# Interface variants of a minibinder against YfeC

The target was the uncharacterized protein YfeC from Escherichia coli O6:H1.

Target sequence: MTPDELARLTGYSRQTINKWVRKEGWTTSPKPGVQGGKARLVHVNEQVREYIRNAERPEGQGEAPALSGDAPLEVLLVTLAKEMTPVEQKQFTSLLLREGIIGLLQRLGIRDSK

Starting binder sequence: SFSKAEVLIILGSTAMAIYLISKQLAAGLMDPRPMLNSVENTMSLNRRLYRQARRAGDYRMMRRIELSLRTLEALRRKIKAKIKAMQ

In silico complex, binder last:
Amino acid sequence: MTPDELARLTGYSRQTINKWVRKEGWTTSPKPGVQGGKARLVHVNEQVREYIRNAERPEGQGEAPALSGDAPLEVLLVTLAKEMTPVEQKQFTSLLLREGIIGLLQRLGIRDSK
Amino acid sequence: SFSKAEVLIILGSTAMAIYLISKQLAAGLMDPRPMLNSVENTMSLNRRLYRQARRAGDYRMMRRIELSLRTLEALRRKIKAKIKAMQ
Repeated sequence: MTPDELARLTGYSRQTINKWVRKEGWTTSPKPGVQGGKARLVHVNEQVREYIRNAERPEGQGEAPALSGDAPLEVLLVTLAKEMTPVEQKQFTSLLLREGIIGLLQRLGIRDSK
Repeated sequence: SFSKAEVLIILGSTAMAIYLISKQLAAGLMDPRPMLNSVENTMSLNRRLYRQARRAGDYRMMRRIELSLRTLEALRRKIKAKIKAMQ
């Protein structure tokens, strides 16, 4: 799998994938039929899949007793936003622009108003 | 400083905000100028989380916040381009 293909699959940039290959020491080989070795195949083994999987999950996912699912909170919130109707998305976006993220936390009672 | 729960919720909310703002920007139905202010405030908030993670030696969280900041920077550039195109 090329870095470009892996980037599209995971949602990360090609530069990020290439950075991880270099820093994490992932195995690569030359792509068959490509002269000069410019195209590299990233060997997607269990180590690579686990690293990418962990990069998509927020730490502390299992520490949320009010939520019964195992999905990362980021994935959950984006999924909820995608399930809104276009009108609801516009209305919620307007609130977000007005209040900011800290303001939303305050409305939820998660953070003090200061 | 932010609690662990607050950090996770802020990062999740940042991803949700990026999705929603990106969609509204593409639709062209909302004024992009408040979007720019919101993205810049969100970047500032994410930089505060980064500094906290660095003080704690939490390299996994630092990497996650770096990715969030890069995505915010890309969105900021798109919003600025939209505002310029309106002039």

All structures and binding effects described here were computed, and none was measured.

## The central helical face and its flanking loop

The first mutant changed binder Met30 to Ile and was predicted to bind worse than the starting design, which remained the incumbent. From the loop after helix 1, methionine had lain against target Lys90, Thr93 and Ser94. Isoleucine missed Ser94, probably because its branched side chain is shorter. Binder Ile10 also lost contact with target Ile101 and Leu105.

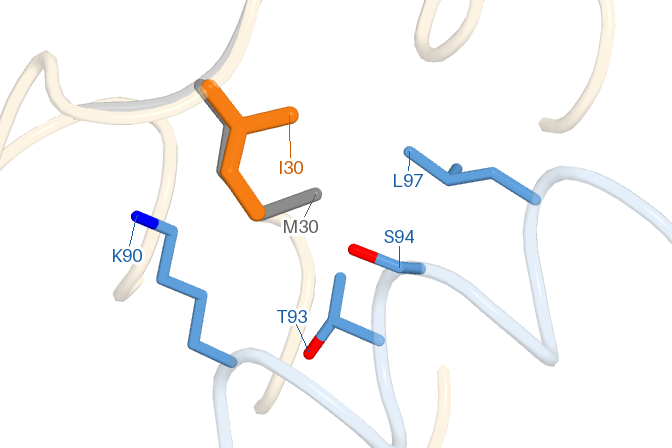
Met30 to Ile, with the old side chain in gray, the new one in orange, and target Lys90, Thr93, Ser94 and Leu97 in blue. These views use one predicted model apiece and draw its polar contacts as dashes; the text goes by what most predictions agree on, which may be fewer bonds.

Predicted affinity decreased sharply when binder Leu20 to Ser was combined with Asp58 to Arg. Leu20, on helix 1, had rested against target Ala81, Gln89 and Phe92, while the loop residue Asp58 had no stable partner. The mutant could not be placed reliably on the target. Lost nonpolar contact may have contributed, but neither swap was tested alone.

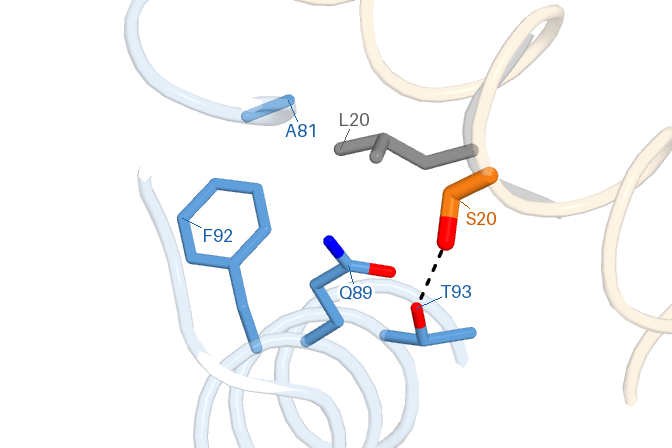
Leu20 to Ser, beside target Ala81, Gln89, Phe92 and Thr93.

A mutant pairing binder Leu20 to His with Pro34 to Ile was also predicted to bind far worse. Pro34, on helix 2, had only grazed target Leu97, and the new complex was too uncertain for its contacts to be read. A polar ring may fit poorly beside target Phe92, although replacing the proline could also have altered helix 2.

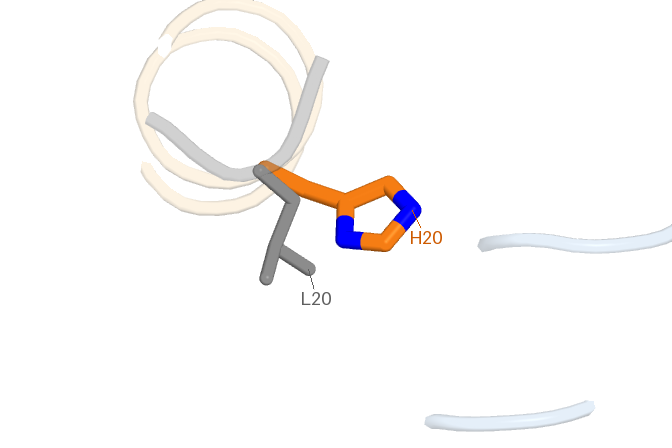
Leu20 to His, with no target residue near enough to draw.

## Helix 3 and the region around target Glu74

Changing binder Thr71 to Asn increased predicted affinity slightly, and this mutant became the incumbent. Neither side chain made a lasting target contact from this helix 3 position. The binder shifted on the target, but no direct interaction explained the gain.

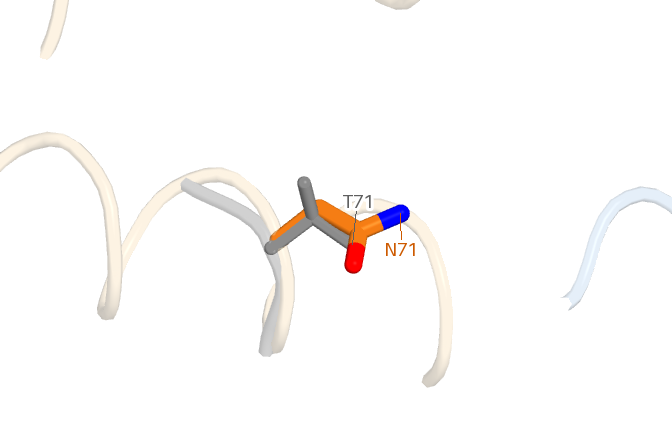
Thr71 to Asn, with no target residue in drawing range.

The swap of binder Arg64 to Val caused a large decrease in predicted affinity. In the incumbent, this helix 3 arginine touched target Ala71 and formed a salt bridge with target Glu74. Valine is short and uncharged, and with it no dependable binding arrangement emerged, suggesting that the charge pair helped position the binder.

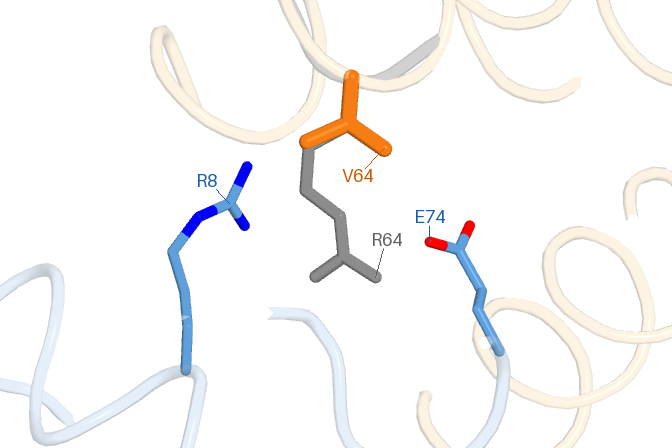
Arg64 to Val, shown with target Arg8 and Glu74.

With Ala15 to Gly, the binder was predicted to bind worse. The helix 1 alanine had sat against target Glu74, whereas glycine only brushed Glu74 and Val78. The salt bridges from binder Arg60 to target Asp70 and from binder Arg64 to target Glu74 also disappeared. The methyl group may have steadied this region through packing or by favoring the helix.

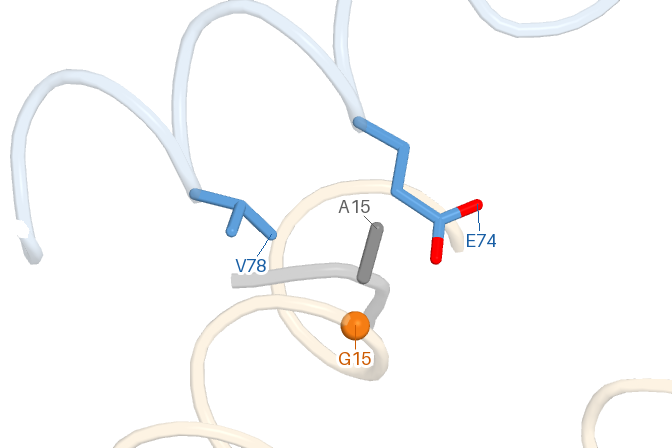
Ala15 to Gly, next to target Glu74 and Val78.

Together, binder Gln24 to Tyr and Leu67 to Trp greatly decreased predicted affinity. On helix 1, Gln24 had contacted target Lys90 and Thr93; tyrosine left Thr93 and hydrogen-bonded to target Gln89 and the backbone of Pro86 and Lys90. On helix 3, Leu67 had met target Ala66, whereas tryptophan lay along target Gly62 through Pro65. The binder moved, and its Arg64 lost the salt bridge to target Glu74. That disruption may have outweighed the new bonds, though it could not be assigned to either swap.

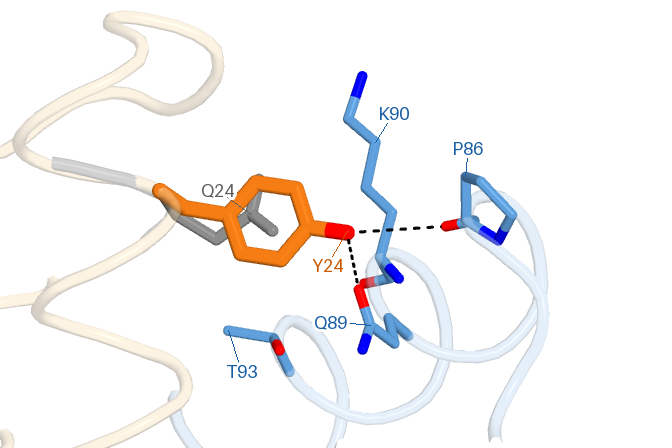
Gln24 to Tyr, among target Pro86, Gln89, Lys90 and Thr93.

## The nonpolar surface around target Leu97 and Ile101

The mutant carrying binder Pro34 to Phe and Lys78 to Asp was predicted to bind worse. Phenylalanine engaged target Leu97 more fully than proline had, while aspartate gave up the lysine's faint contact with target Glu56 and Arg57. Some contacts formed elsewhere, but binder Ile9, Ala17 and Gln24 parted from target Leu73, Leu96 and Lys90, respectively. The local gain apparently did not offset these losses.

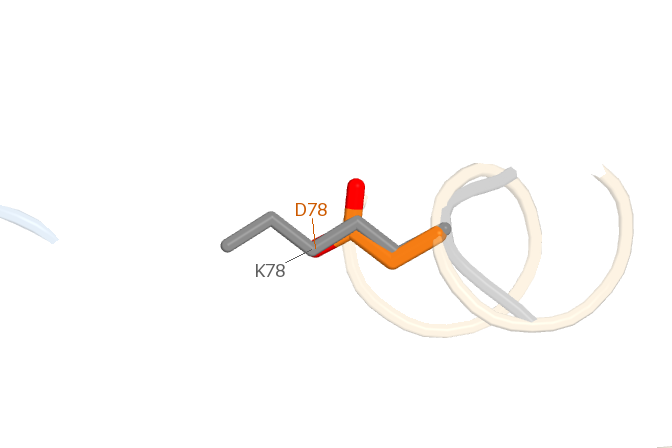
Lys78 to Asp, with no target residue close enough to appear.

Predicted affinity increased with binder Ser13 to Leu, and the swap was carried forward. The small, polar serine on helix 1 had contacted target Ile101. Leucine kept that contact and reached target Leu77, plausibly filling a nonpolar space and shielding it from water. Binder Leu11 also gained contact with target Glu74, and binder Leu67 with the target's own Leu67 and Ser68.

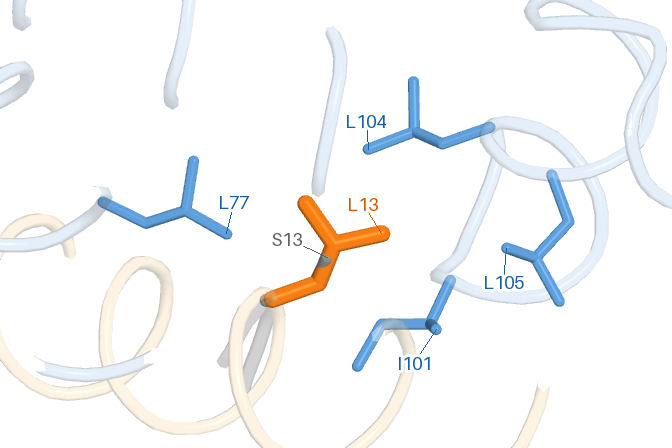
Ser13 to Leu, with target Leu77, Ile101, Leu104 and Leu105.

Adding binder Ser38 to Phe and Lys78 to Glu gave a new incumbent that was predicted to bind slightly better. On helix 2, serine had scarcely reached target Leu96 and Leu97; the aromatic ring covered both, along with Gly100 and Ile101. Glutamate lost the lysine's marginal contact with target Gly62. Elsewhere, binder Leu13 reached target Leu104, while binder Ala17 left target Leu96. Burial of the ring was a plausible source of the gain, but the two swaps were not separated.

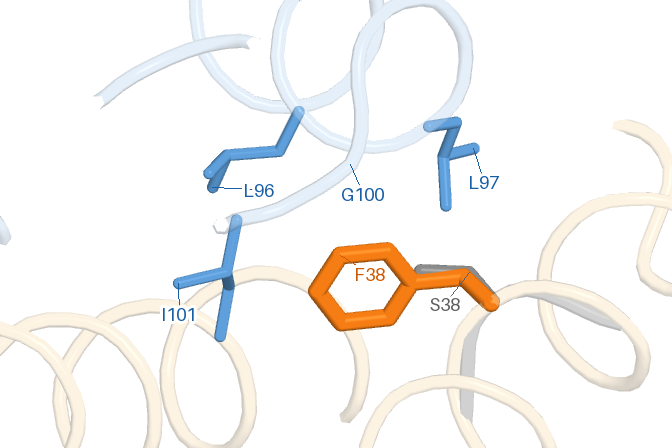
Ser38 to Phe, alongside target Leu96, Leu97, Gly100 and Ile101.

## The periphery of the interface

Binder Ala74 to His left predicted affinity about the same, so the incumbent stood. Neither residue held a consistent contact with the target. New contacts elsewhere, including binder Ala27 with target Tyr12, brought no evident benefit.

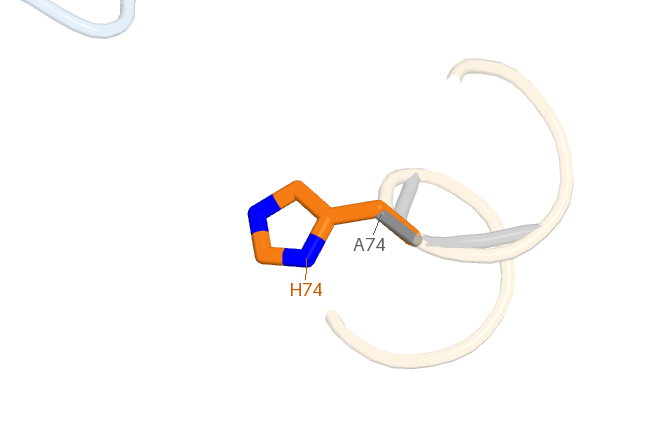
Ala74 to His, with the target too distant to draw.

The combination of binder Val7 to Thr and Ala74 to Ser was predicted to bind about as well as the incumbent and was not kept. Both swaps introduced hydroxyl groups at positions lacking a regular target partner before or after. Binder Asp58 gained a salt bridge with target Arg49, but binder Lys4 brought a positive charge near that same arginine, possibly cancelling the benefit.

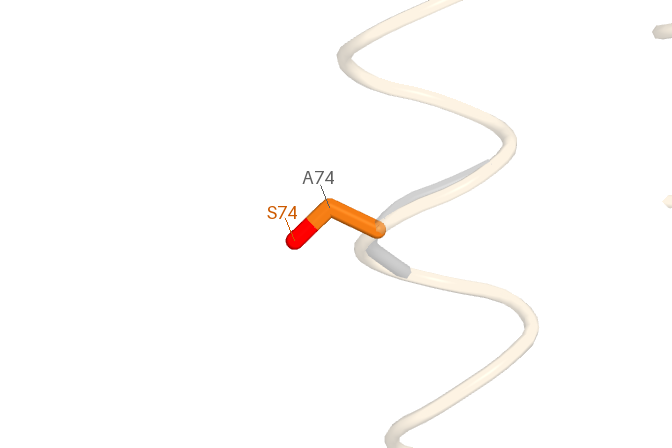
Ala74 to Ser, without any target residue near enough to show.

## Along helix 1

Binder Ile9 to Phe produced a small increase in predicted affinity and joined the incumbent. Isoleucine had been contacting target Leu105 and Ile110. Phenylalanine retained both and extended to target Leu73, so the larger side chain appeared to span this nonpolar patch better. Binder Tyr19 lost its contact with target Val78.

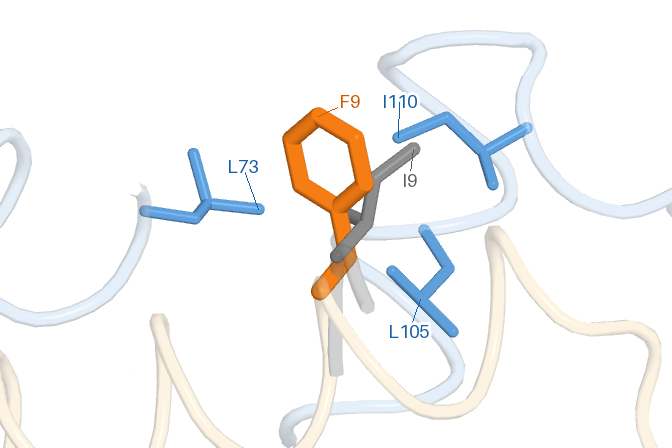
Ile9 to Phe, near target Leu73, Leu105 and Ile110.

Predicted affinity was essentially unchanged by binder Ile21 to Met, which was set aside. Methionine preserved the isoleucine's contact with target Leu97 and added Thr93. Gains and losses elsewhere seemed to balance: binder Tyr19 regained target Val78, for example, while binder Met30 and Met35 separated from target Ser94 and Leu97, respectively.

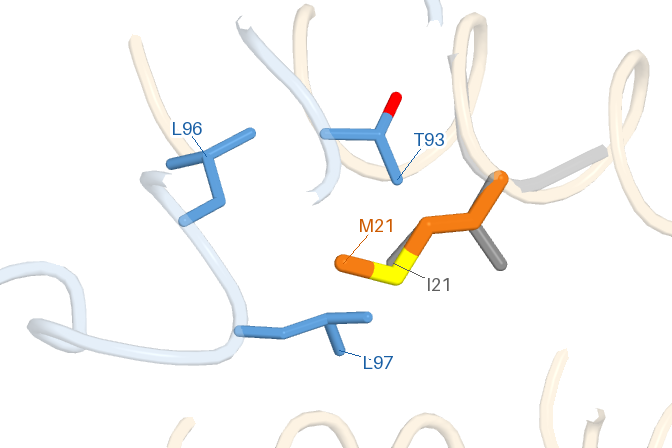
Ile21 to Met, with target Thr93, Leu96 and Leu97.

Changing binder Leu20 to Thr made little difference to predicted affinity, and leucine was retained. Its packing against target Ala81, Gln89 and Phe92 gave way to light contact with Ala81, Phe92, Thr93 and Leu96. Binder Phe9 reached target Leu108 and binder Ala17 regained target Leu96, perhaps compensating. Leucine was thus dispensable in this design. The earlier decreases with serine and histidine could have reflected those particular side chains, their partner swaps or the less extensively packed starting binder.

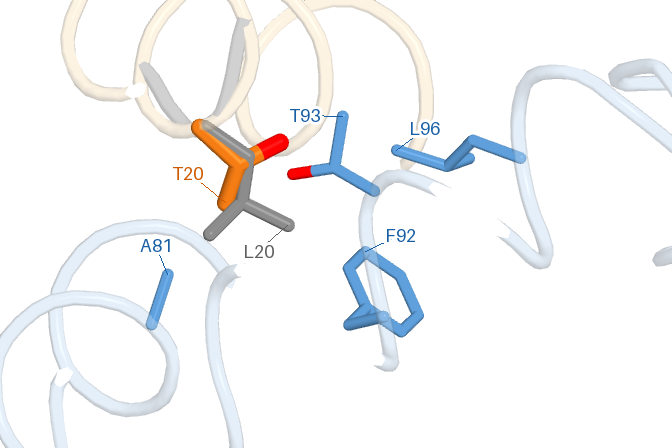
Leu20 to Thr, beside target Ala81, Phe92, Thr93 and Leu96.

A mutant with binder Glu6 to Asp and Lys23 to Tyr was predicted to bind worse. The shorter aspartate kept the salt bridge to target Arg111 but no longer lay against it, and tyrosine only skimmed target Gln89, where lysine had packed. Binder Arg64 also lost contact with target Ala71. Looser packing at either swapped position could have explained the decrease.

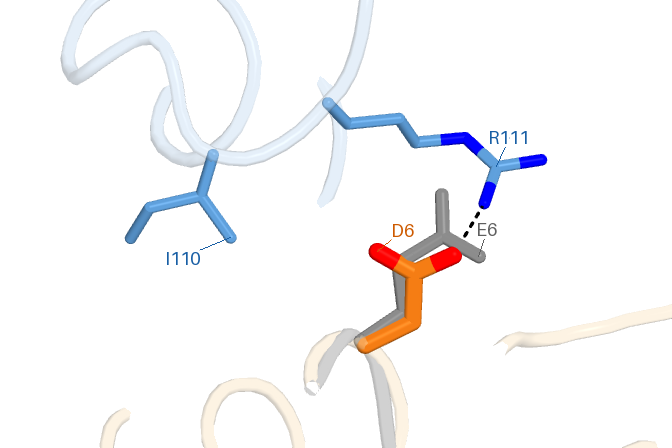
Glu6 to Asp, next to target Ile110 and Arg111.

## The complete interface

The best design combined binder Ile9 to Phe, Ser13 to Leu, Ser38 to Phe, Thr71 to Asn and Lys78 to Glu. It was predicted to bind far better than the start, and its interface was modelled with confidence.

Final binder sequence: SFSKAEVLFILGLTAMAIYLISKQLAAGLMDPRPMLNFVENTMSLNRRLYRQARRAGDYRMMRRIELSLRNLEALRREIKAKIKAMQ

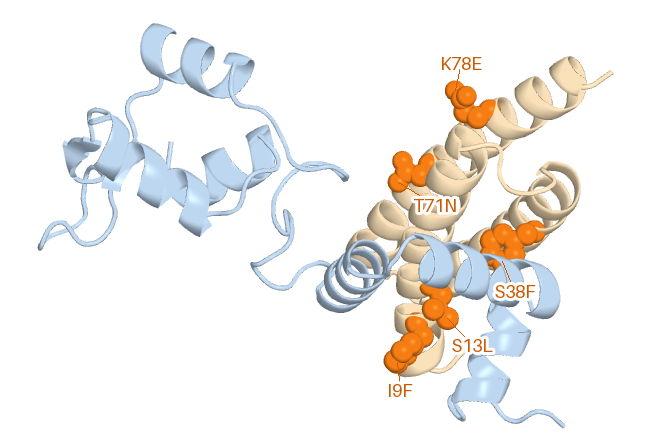
The final complex, with the target in pale blue, the binder in pale orange and the side chains that differ from the start as orange spheres.

The predictions favored large nonpolar binder residues over the target's leucine- and isoleucine-rich surface: Phe9 against target Leu73, Leu105 and Ile110, Leu13 against target Leu77, Ile101 and Leu104, and probably Phe38 against target Leu96 and Leu97. Binder Ile10, Met16, Met35 and Leu45 extended this contact but were not varied. Binder position 20 accepted leucine or threonine, and position 21 isoleucine or methionine, while position 30 preferred methionine to isoleucine.

Around this surface, the favored designs paired binder Arg60, Arg64 and Glu6 with target Asp70, Glu74 and Arg111, respectively. The predictions argued against removing the binder's Arg64 salt bridge or placing glycine at its position 15. Less certainly, because the swaps came in pairs, they disfavored serine or histidine at binder position 20, bulky aromatics at both 24 and 67, Phe34 with Asp78, and Asp6 with Tyr23.